# Side-chain swaps in a minibinder against CheW

A leucine on a loop of the bacterial chemotaxis protein CheW was the landmark of this site, lying where the first and second helices of a 92-residue minibinder both met the target. Every structure and binding effect described here was predicted by computation, not measured.

Target sequence: MSEERKLCTFYVDKYFFGIDVSRIQEVIRYQEMTTVPLADERISGLINLRGQIVTAINMRTRLEFSPLSEHEKPTNVIVRVEDGAVSFLVDDIGDVIDISVEHFEPLPENLKGELRAVLKEVCKLEDELLLILDIDKVISLGQLEQNVI

Starting binder sequence: HKTVKERLVEGQKVVIDMFFENGLTPENLSAARLQLKSLANEAKKEKVKRKEFEKDIKKLKKLIRKKAKKYGASPKDTKDFIQIFEDFLKAV

The two are predicted to dock like this:
């Protein structure tokens, strides 16, 4: 009997990502956000979810990809963190899938840059590579890995 | 036109207003921490030094205490919120 992990999947640019479903609070459509002047370009703003305030991270900008077109609106993947939640703004959601733990592999050496910096492992599927996000690395914003806010 | 430092302080004021208008609660503090972390990143990129923010942060802490009294925020939540701005100053 093999163990399985249940993953919420989504797309950013040409890449296919997964996060353990246990870390997902909810998935919601695009909402208008409160913009914070001169916030890091990877932060799109603040979302009010029924009194819960959530910071939204633009995953395209976070991963140094080209932005969505003006007519395309990202989806919010609301992710649980220690003191609340963070939104990952993604292009679109995929299916929730079950994957056997034996199919998870270390990061291949050809992954570079900010994309590599936010991943913890990969899973080879029949037709595509599933990239498993490390939530803490996404929200660290790279340059603030030391004892900063 | 405003300087980079002045615009960063404006960003901090937006965060303050948003949190008092929507609730200063433990569940909301993570969003404030991430926003202030992002502003500290920008200050470093633009080479705005810690010393340039010391007076501004002192003023923002007074503003937070004033709003906490007006909105009836708990002393603990107010202290925790203020700590986020002190941590910004240390990060810059």
């Amino acid at each position: 009997m093999s163990e399985e992990r249940k993953l919420c999947t989504f797309y950013v640019d040409k890449y296919f990502f997964g996060i353990d479903v246990s870390r997902i609070q909810e998935v919601i459509r695009y909402q208008e956000m409160t913009t914070v002047p001169l916030a890091d370009e990877r932060i799109s703003g603040l979302i009010n979810l029924r009194g819960q305030i959530v910071t939204a991270i633009n995953m395209r900008t976070r991963l140094e990809f080209s932005p969505l077109s003006e007519h395309e609106k990202p989806t919010n993947v609301i992710v649980r963190v220690e003191d609340g939640a963070v939104s990952f703004l993604v292009d679109d959601i995929g299916d929730v899938i079950d994957i056997s733990v034996e199919h998870f592999e270390p990061l291949p050496e050809n992954l570079k840059g900010e994309l590599r910096a936010v991943l913890k492992e990969v899973c080879k599927l029949e037709d595509e590579l599933l990239l498993i996000l490390d939530i803490d690395k996404v929200i660290s914003l790279g340059q603030l890995e030391q004892n900063v806010i | 036109h405003k300087t980079v430092k002045e615009r960063l302080v404006e960003g901090q004021k937006v965060v303050i207003d948003m949190f008092f208008e929507n609730g200063l609660t433990p569940e909301n503090l993570s969003a404030a921490r991430l926003q202030l972390k992002s502003l500290a990143n920008e200050a470093k990129k633009e080479k705005v030094k810690r010393k340039e923010f010391e007076k501004d942060i002192k003023k923002l802490k007074k503003l937070i205490r004033k709003k906490a009294k007006k909105y009836g925020a708990s002393p603990k939540d107010t202290k925790d919120f203020i700590q986020i701005f002190e941590d910004f100053l240390k990060a810059v």

Each variant carried one swap in the binder and was compared with the running best, initially the starting design.

1. Predicted affinity for the G11S variant stayed about the same. Glycine in helix 1 had only grazed target V36 and P37. Serine hydrogen-bonded to the P37 backbone, but binder V14 lost its contact with that proline, perhaps offsetting the new bond. The swap was not kept.

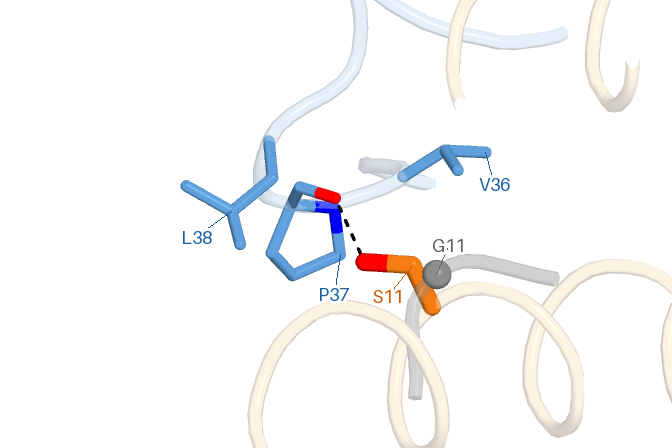
G11S beside target V36, P37 and L38, with the old side chain in gray, the new in orange and target residues in blue. These views use one predicted model apiece and draw its polar contacts as dashes; only those that persist from model to model count as bonds in the text.

2. With M18G, the binder was expected to bind far less avidly. Methionine in helix 1 had rested against target T34 and L46, and with glycine no reliable complex emerged. Removing the side chain probably cost hydrophobic packing and may also have loosened the helix. M18 stayed.

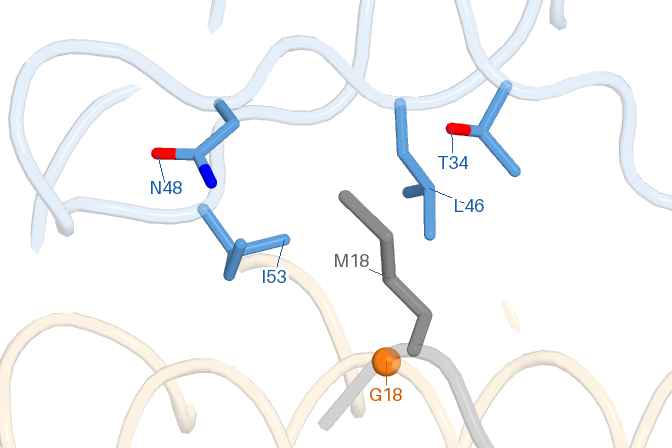
M18G with target T34, L46, N48 and I53.

3. The modelled effect of V15Y on binding was roughly neutral. Valine in helix 1 had touched target V36, and tyrosine also reached L38 and L46. Contacts shifted elsewhere, including a lost backbone hydrogen bond between binder A31 and target T55, so gains and losses may have balanced. Valine was retained.

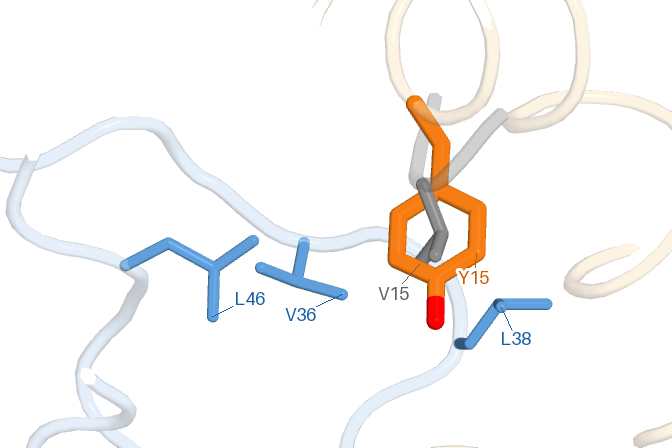
V15Y with target V36, L38 and L46.

4. For S30W, the predicted consequence for complex formation was a large gain. Serine in helix 2 had touched target D83 and hydrogen-bonded to its backbone. Tryptophan gave up that bond but spread across target V81, D83, G84, V86 and I139. Covering this largely nonpolar patch with a broad ring probably outweighed the lost polar contact. This variant became the running best.

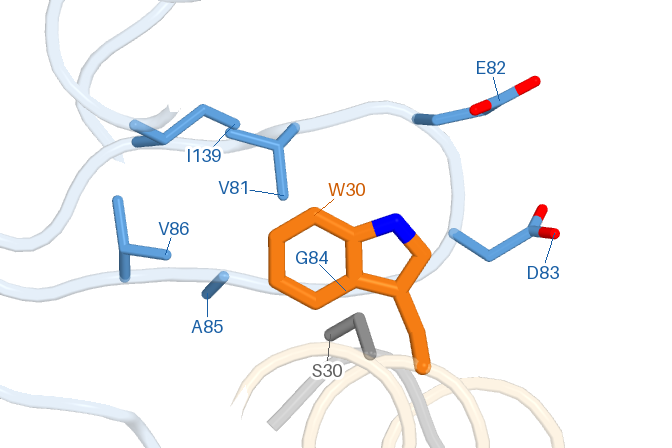
S30W with target V81, D83, G84, V86 and I139.

5. Computed binding for A31F was far weaker. Alanine in helix 2 had sat against target I53, whereas the phenylalanine variant could not be placed with confidence. A space that suited a methyl group was probably too tight for a ring, and A31 stayed.

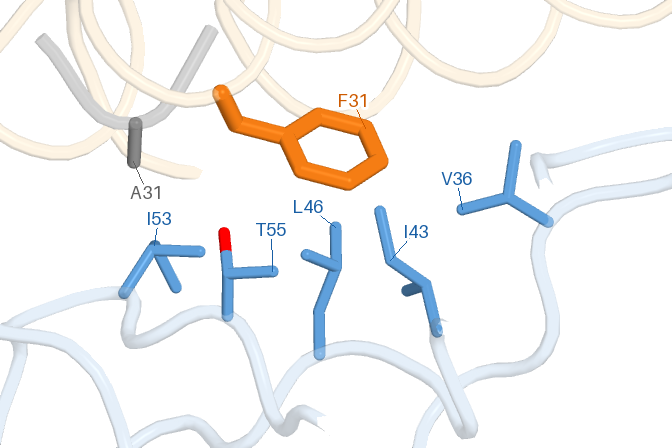
A31F with target V36, I43, L46, I53 and T55.

6. Predicted affinity for the G11Y variant fell sharply. Tyrosine packed against target V36 and L38, where glycine had made little contact. However, binder V4 and L8 lost target L38, and binder W30 lost target V86. Since serine had been tolerated earlier, the ring's bulk may have shifted the binder. The swap was dropped.

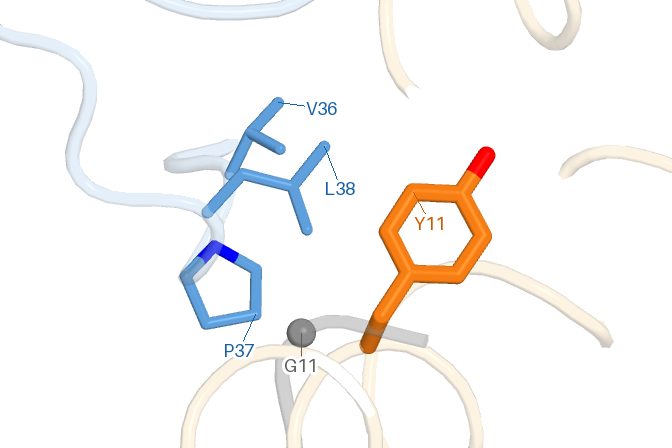
G11Y with target V36, P37 and L38.

7. With Q35R, the binder was predicted to bind less avidly. Glutamine in helix 2 had lain against target L46, while arginine met V36 instead, and contacts between helix 1 and the target loop rearranged. A charged group was probably ill suited to these nonpolar neighbors. The running best was unchanged.

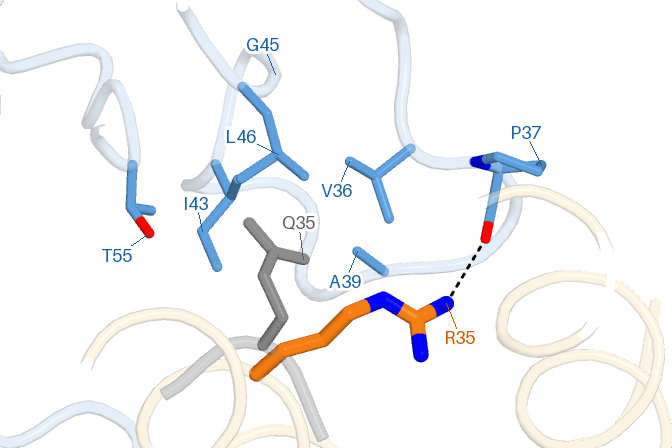
Q35R with target V36, I43, G45 and L46.

8. The computed effect of R33T on binding was strongly detrimental. Neither residue held a steady target contact, although arginine had formed a salt bridge with target D83 in the starting design. The contacts did not explain the loss; threonine's lower helix propensity might have unsettled helix 2. R33 stayed.

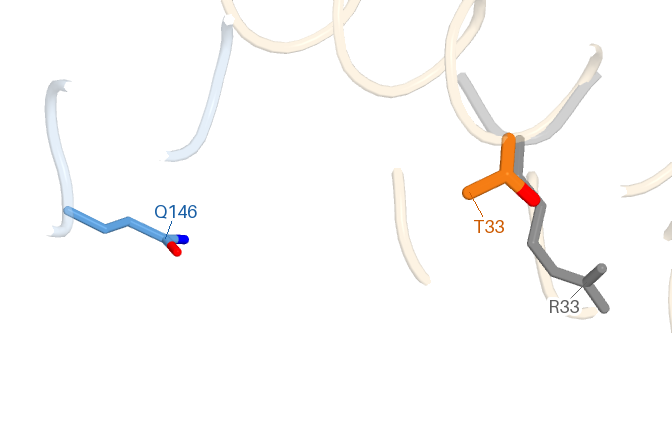
R33T with target Q146.

9. N41I made no real difference to predicted complex formation. Asparagine in helix 2 had skimmed target G142, and isoleucine only brushed D40, L141 and Q143, suggesting a peripheral position. A salt bridge appeared between binder K44 and target E145 without evident benefit. The swap was set aside.

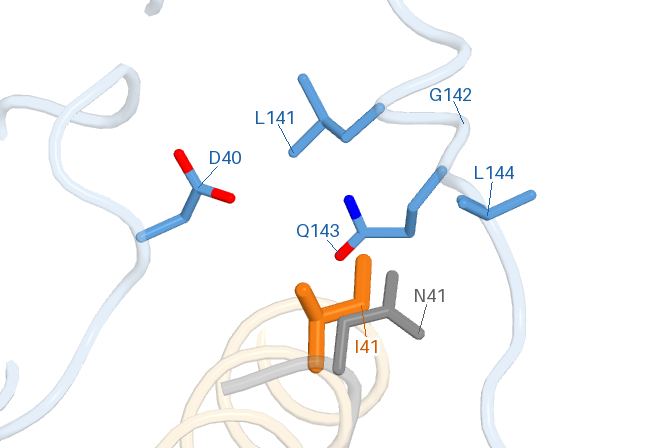
N41I with target D40, L141, G142 and Q143.

10. Computed binding for E42R was tighter. Glutamate in helix 2 had touched target L38 and D40, placing its negative charge near that of the aspartate. Arginine kept the L38 contact and removed the likely repulsion, which plausibly supplied part of the gain. E42R joined S30W in the running best.

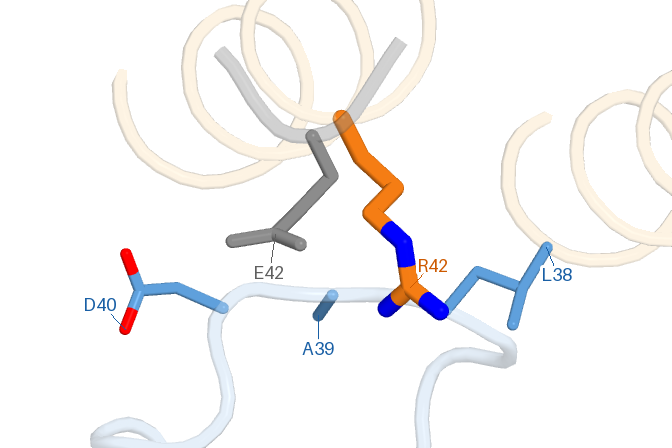
E42R with target L38, A39 and D40.

11. Predicted affinity for the K37F variant was essentially unchanged. Lysine in helix 2 had leaned on target Q143, while phenylalanine reached I149, the last residue of the target chain. Chain ends are often mobile, so packing there may have been worth little. Lysine was retained.

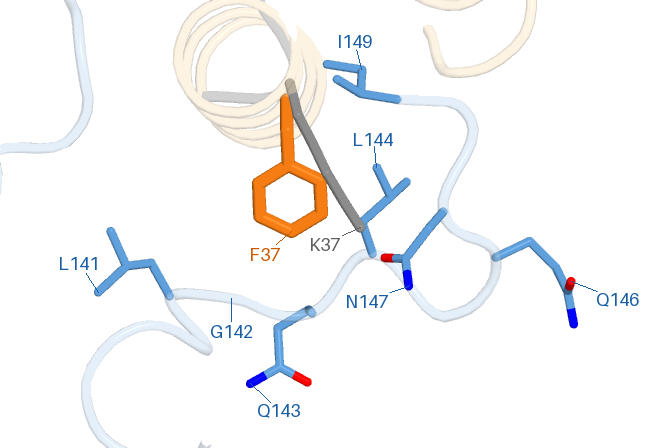
K37F with target L141, Q143, Q146 and I149.

12. With R42I, the binder was expected to hold the target less avidly. Arginine had packed against target L38, but isoleucine scarcely reached L38 or D40. A shorter, branched side chain apparently could not replace that contact, even though it was hydrophobic. R42 stayed.

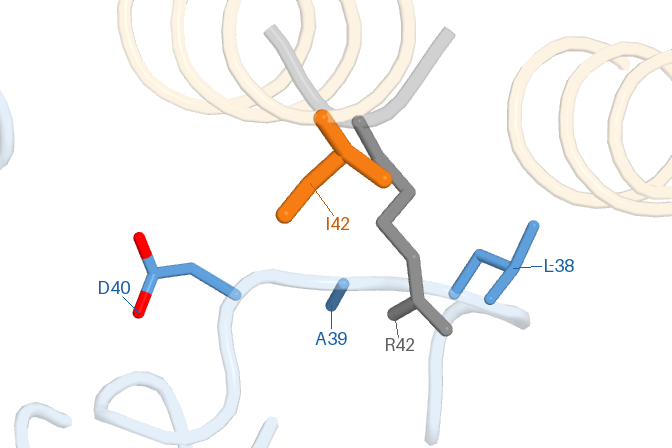
R42I with target L38, A39 and D40.

13. The predicted effect of F19R on binding was severely detrimental. Phenylalanine in helix 1 had packed against target I53, and with arginine the model gave no dependable bound arrangement. The swap probably put a charge where the interface needed a nonpolar surface, and it was discarded.

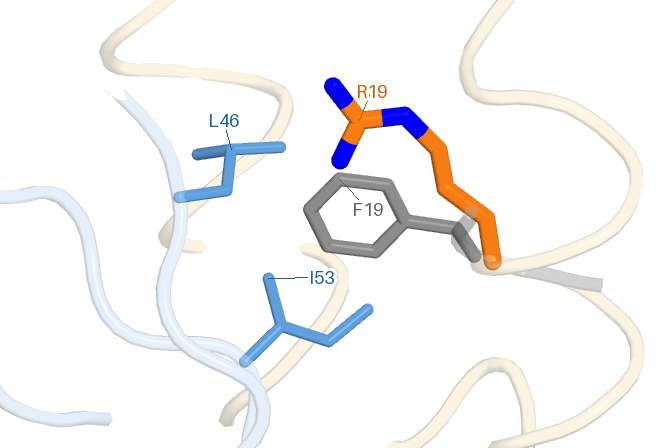
F19R with target L46 and I53.

14. For R42K, the modelled consequence for complex formation was a loss. Lysine kept both the positive charge and the contact with target L38, so the contacts offered no explanation. Arginine's longer reach or richer hydrogen bonding may have mattered, and it remained in the running best.

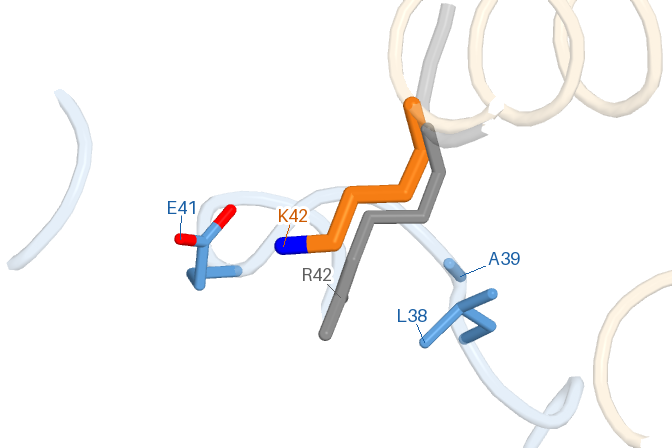
R42K with target L38, A39 and E41.

15. Computed binding for A31K was much weaker. Alanine had fitted against target I53, but lysine, like phenylalanine, left no convincing complex. Two chemically different large residues faring alike pointed to limited room, with a buried charge as a possible extra cost. Alanine was kept.

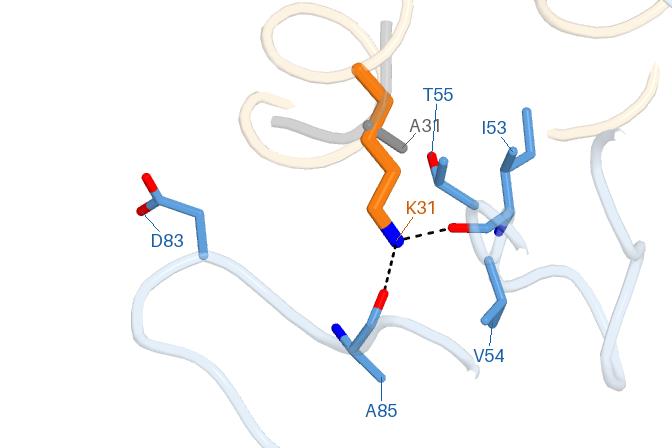
A31K with target I53, V54, T55, D83 and A85.

16. Predicted affinity for the Q35I variant went up. Isoleucine kept glutamine's contact with target L46 and added V36 and I43, while binder L39 settled against target A39. Together with the arginine result, this suggested a hydrophobic patch best matched by a nonpolar side chain. Q35I was carried into the running best.

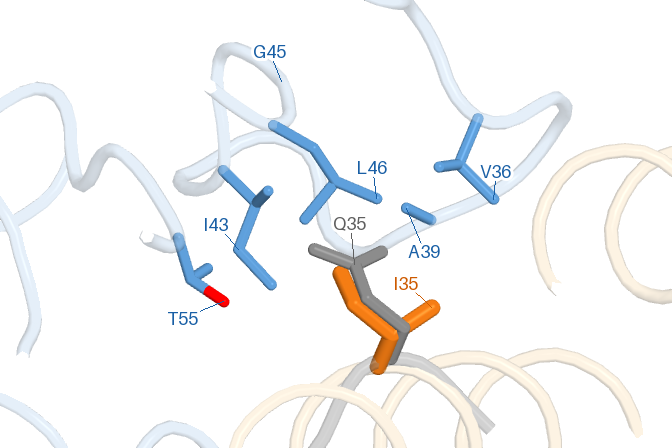
Q35I with target V36, I43 and L46.

17. With L36M, the binder was expected to bind much as before. Neither side chain at this helix 2 position engaged the target consistently. Binder V15 lost target V36 and binder I35 lost target L46, at no apparent cost. Leucine stayed.

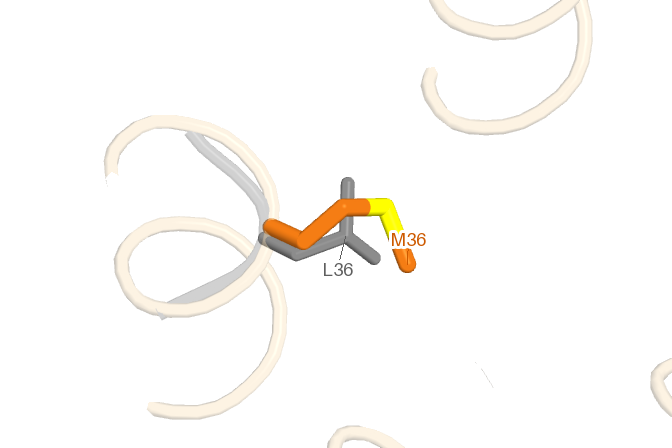
L36M, with no target residue near enough to be drawn.

18. The computed effect of R7K on binding was about neutral. Both residues lay against target L38 from helix 1, probably through the hydrocarbon stretch that each possesses. Binder I35 lost its contact with target L46 without a clear penalty. The swap was not adopted.

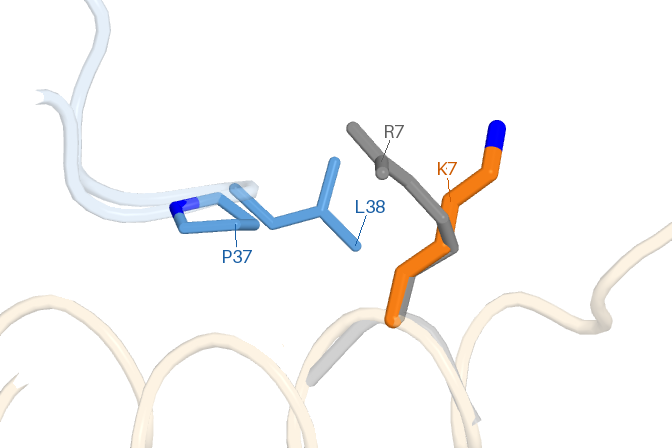
R7K with target P37 and L38.

The best design overall combined S30W, Q35I and E42R. It was predicted to bind far better than the start, through a confidently modelled interface.

Final binder sequence: HKTVKERLVEGQKVVIDMFFENGLTPENLWAARLILKSLANRAKKEKVKRKEFEKDIKKLKKLIRKKAKKYGASPKDTKDFIQIFEDFLKAV

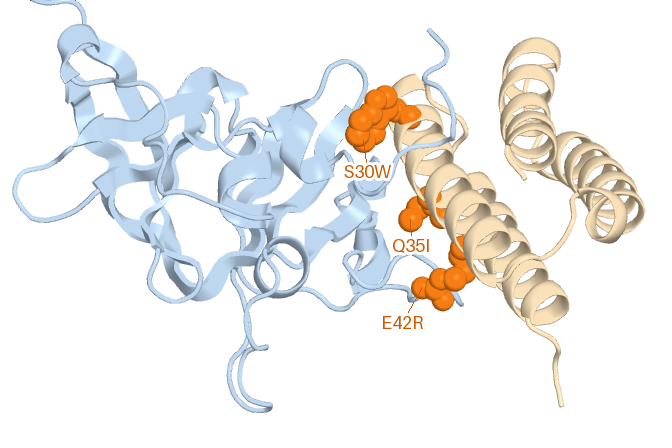
The final complex, with the target in pale blue, the binder in pale orange and the changed binder side chains W30, I35 and R42 as orange spheres.

Against CheW, the predictions favored nonpolar side chains sized to their surroundings. On binder helix 2, that meant a broad aromatic at position 30 over target V81, V86 and I139, a small alanine at 31 against target I53, and a branched hydrophobe at 35 among target V36, I43 and L46. On helix 1, they favored keeping M18 and F19, both of which packed against target I53 in the final model. Binder N22, N28 and S38 supplied hydrogen bonds, though no variant tested their worth. Beside target L38 and the acidic D40, binder position 42 did best as arginine, which in the final model also hydrogen-bonded to the backbone of target A39.

The predictions disfavored bulk at binder positions 11 and 31, arginine at 19 or 35, glycine at 18, and glutamate, isoleucine or lysine in place of arginine at 42. They also disfavored threonine at 33, showing that a binder position without a steady target contact was not necessarily free to change.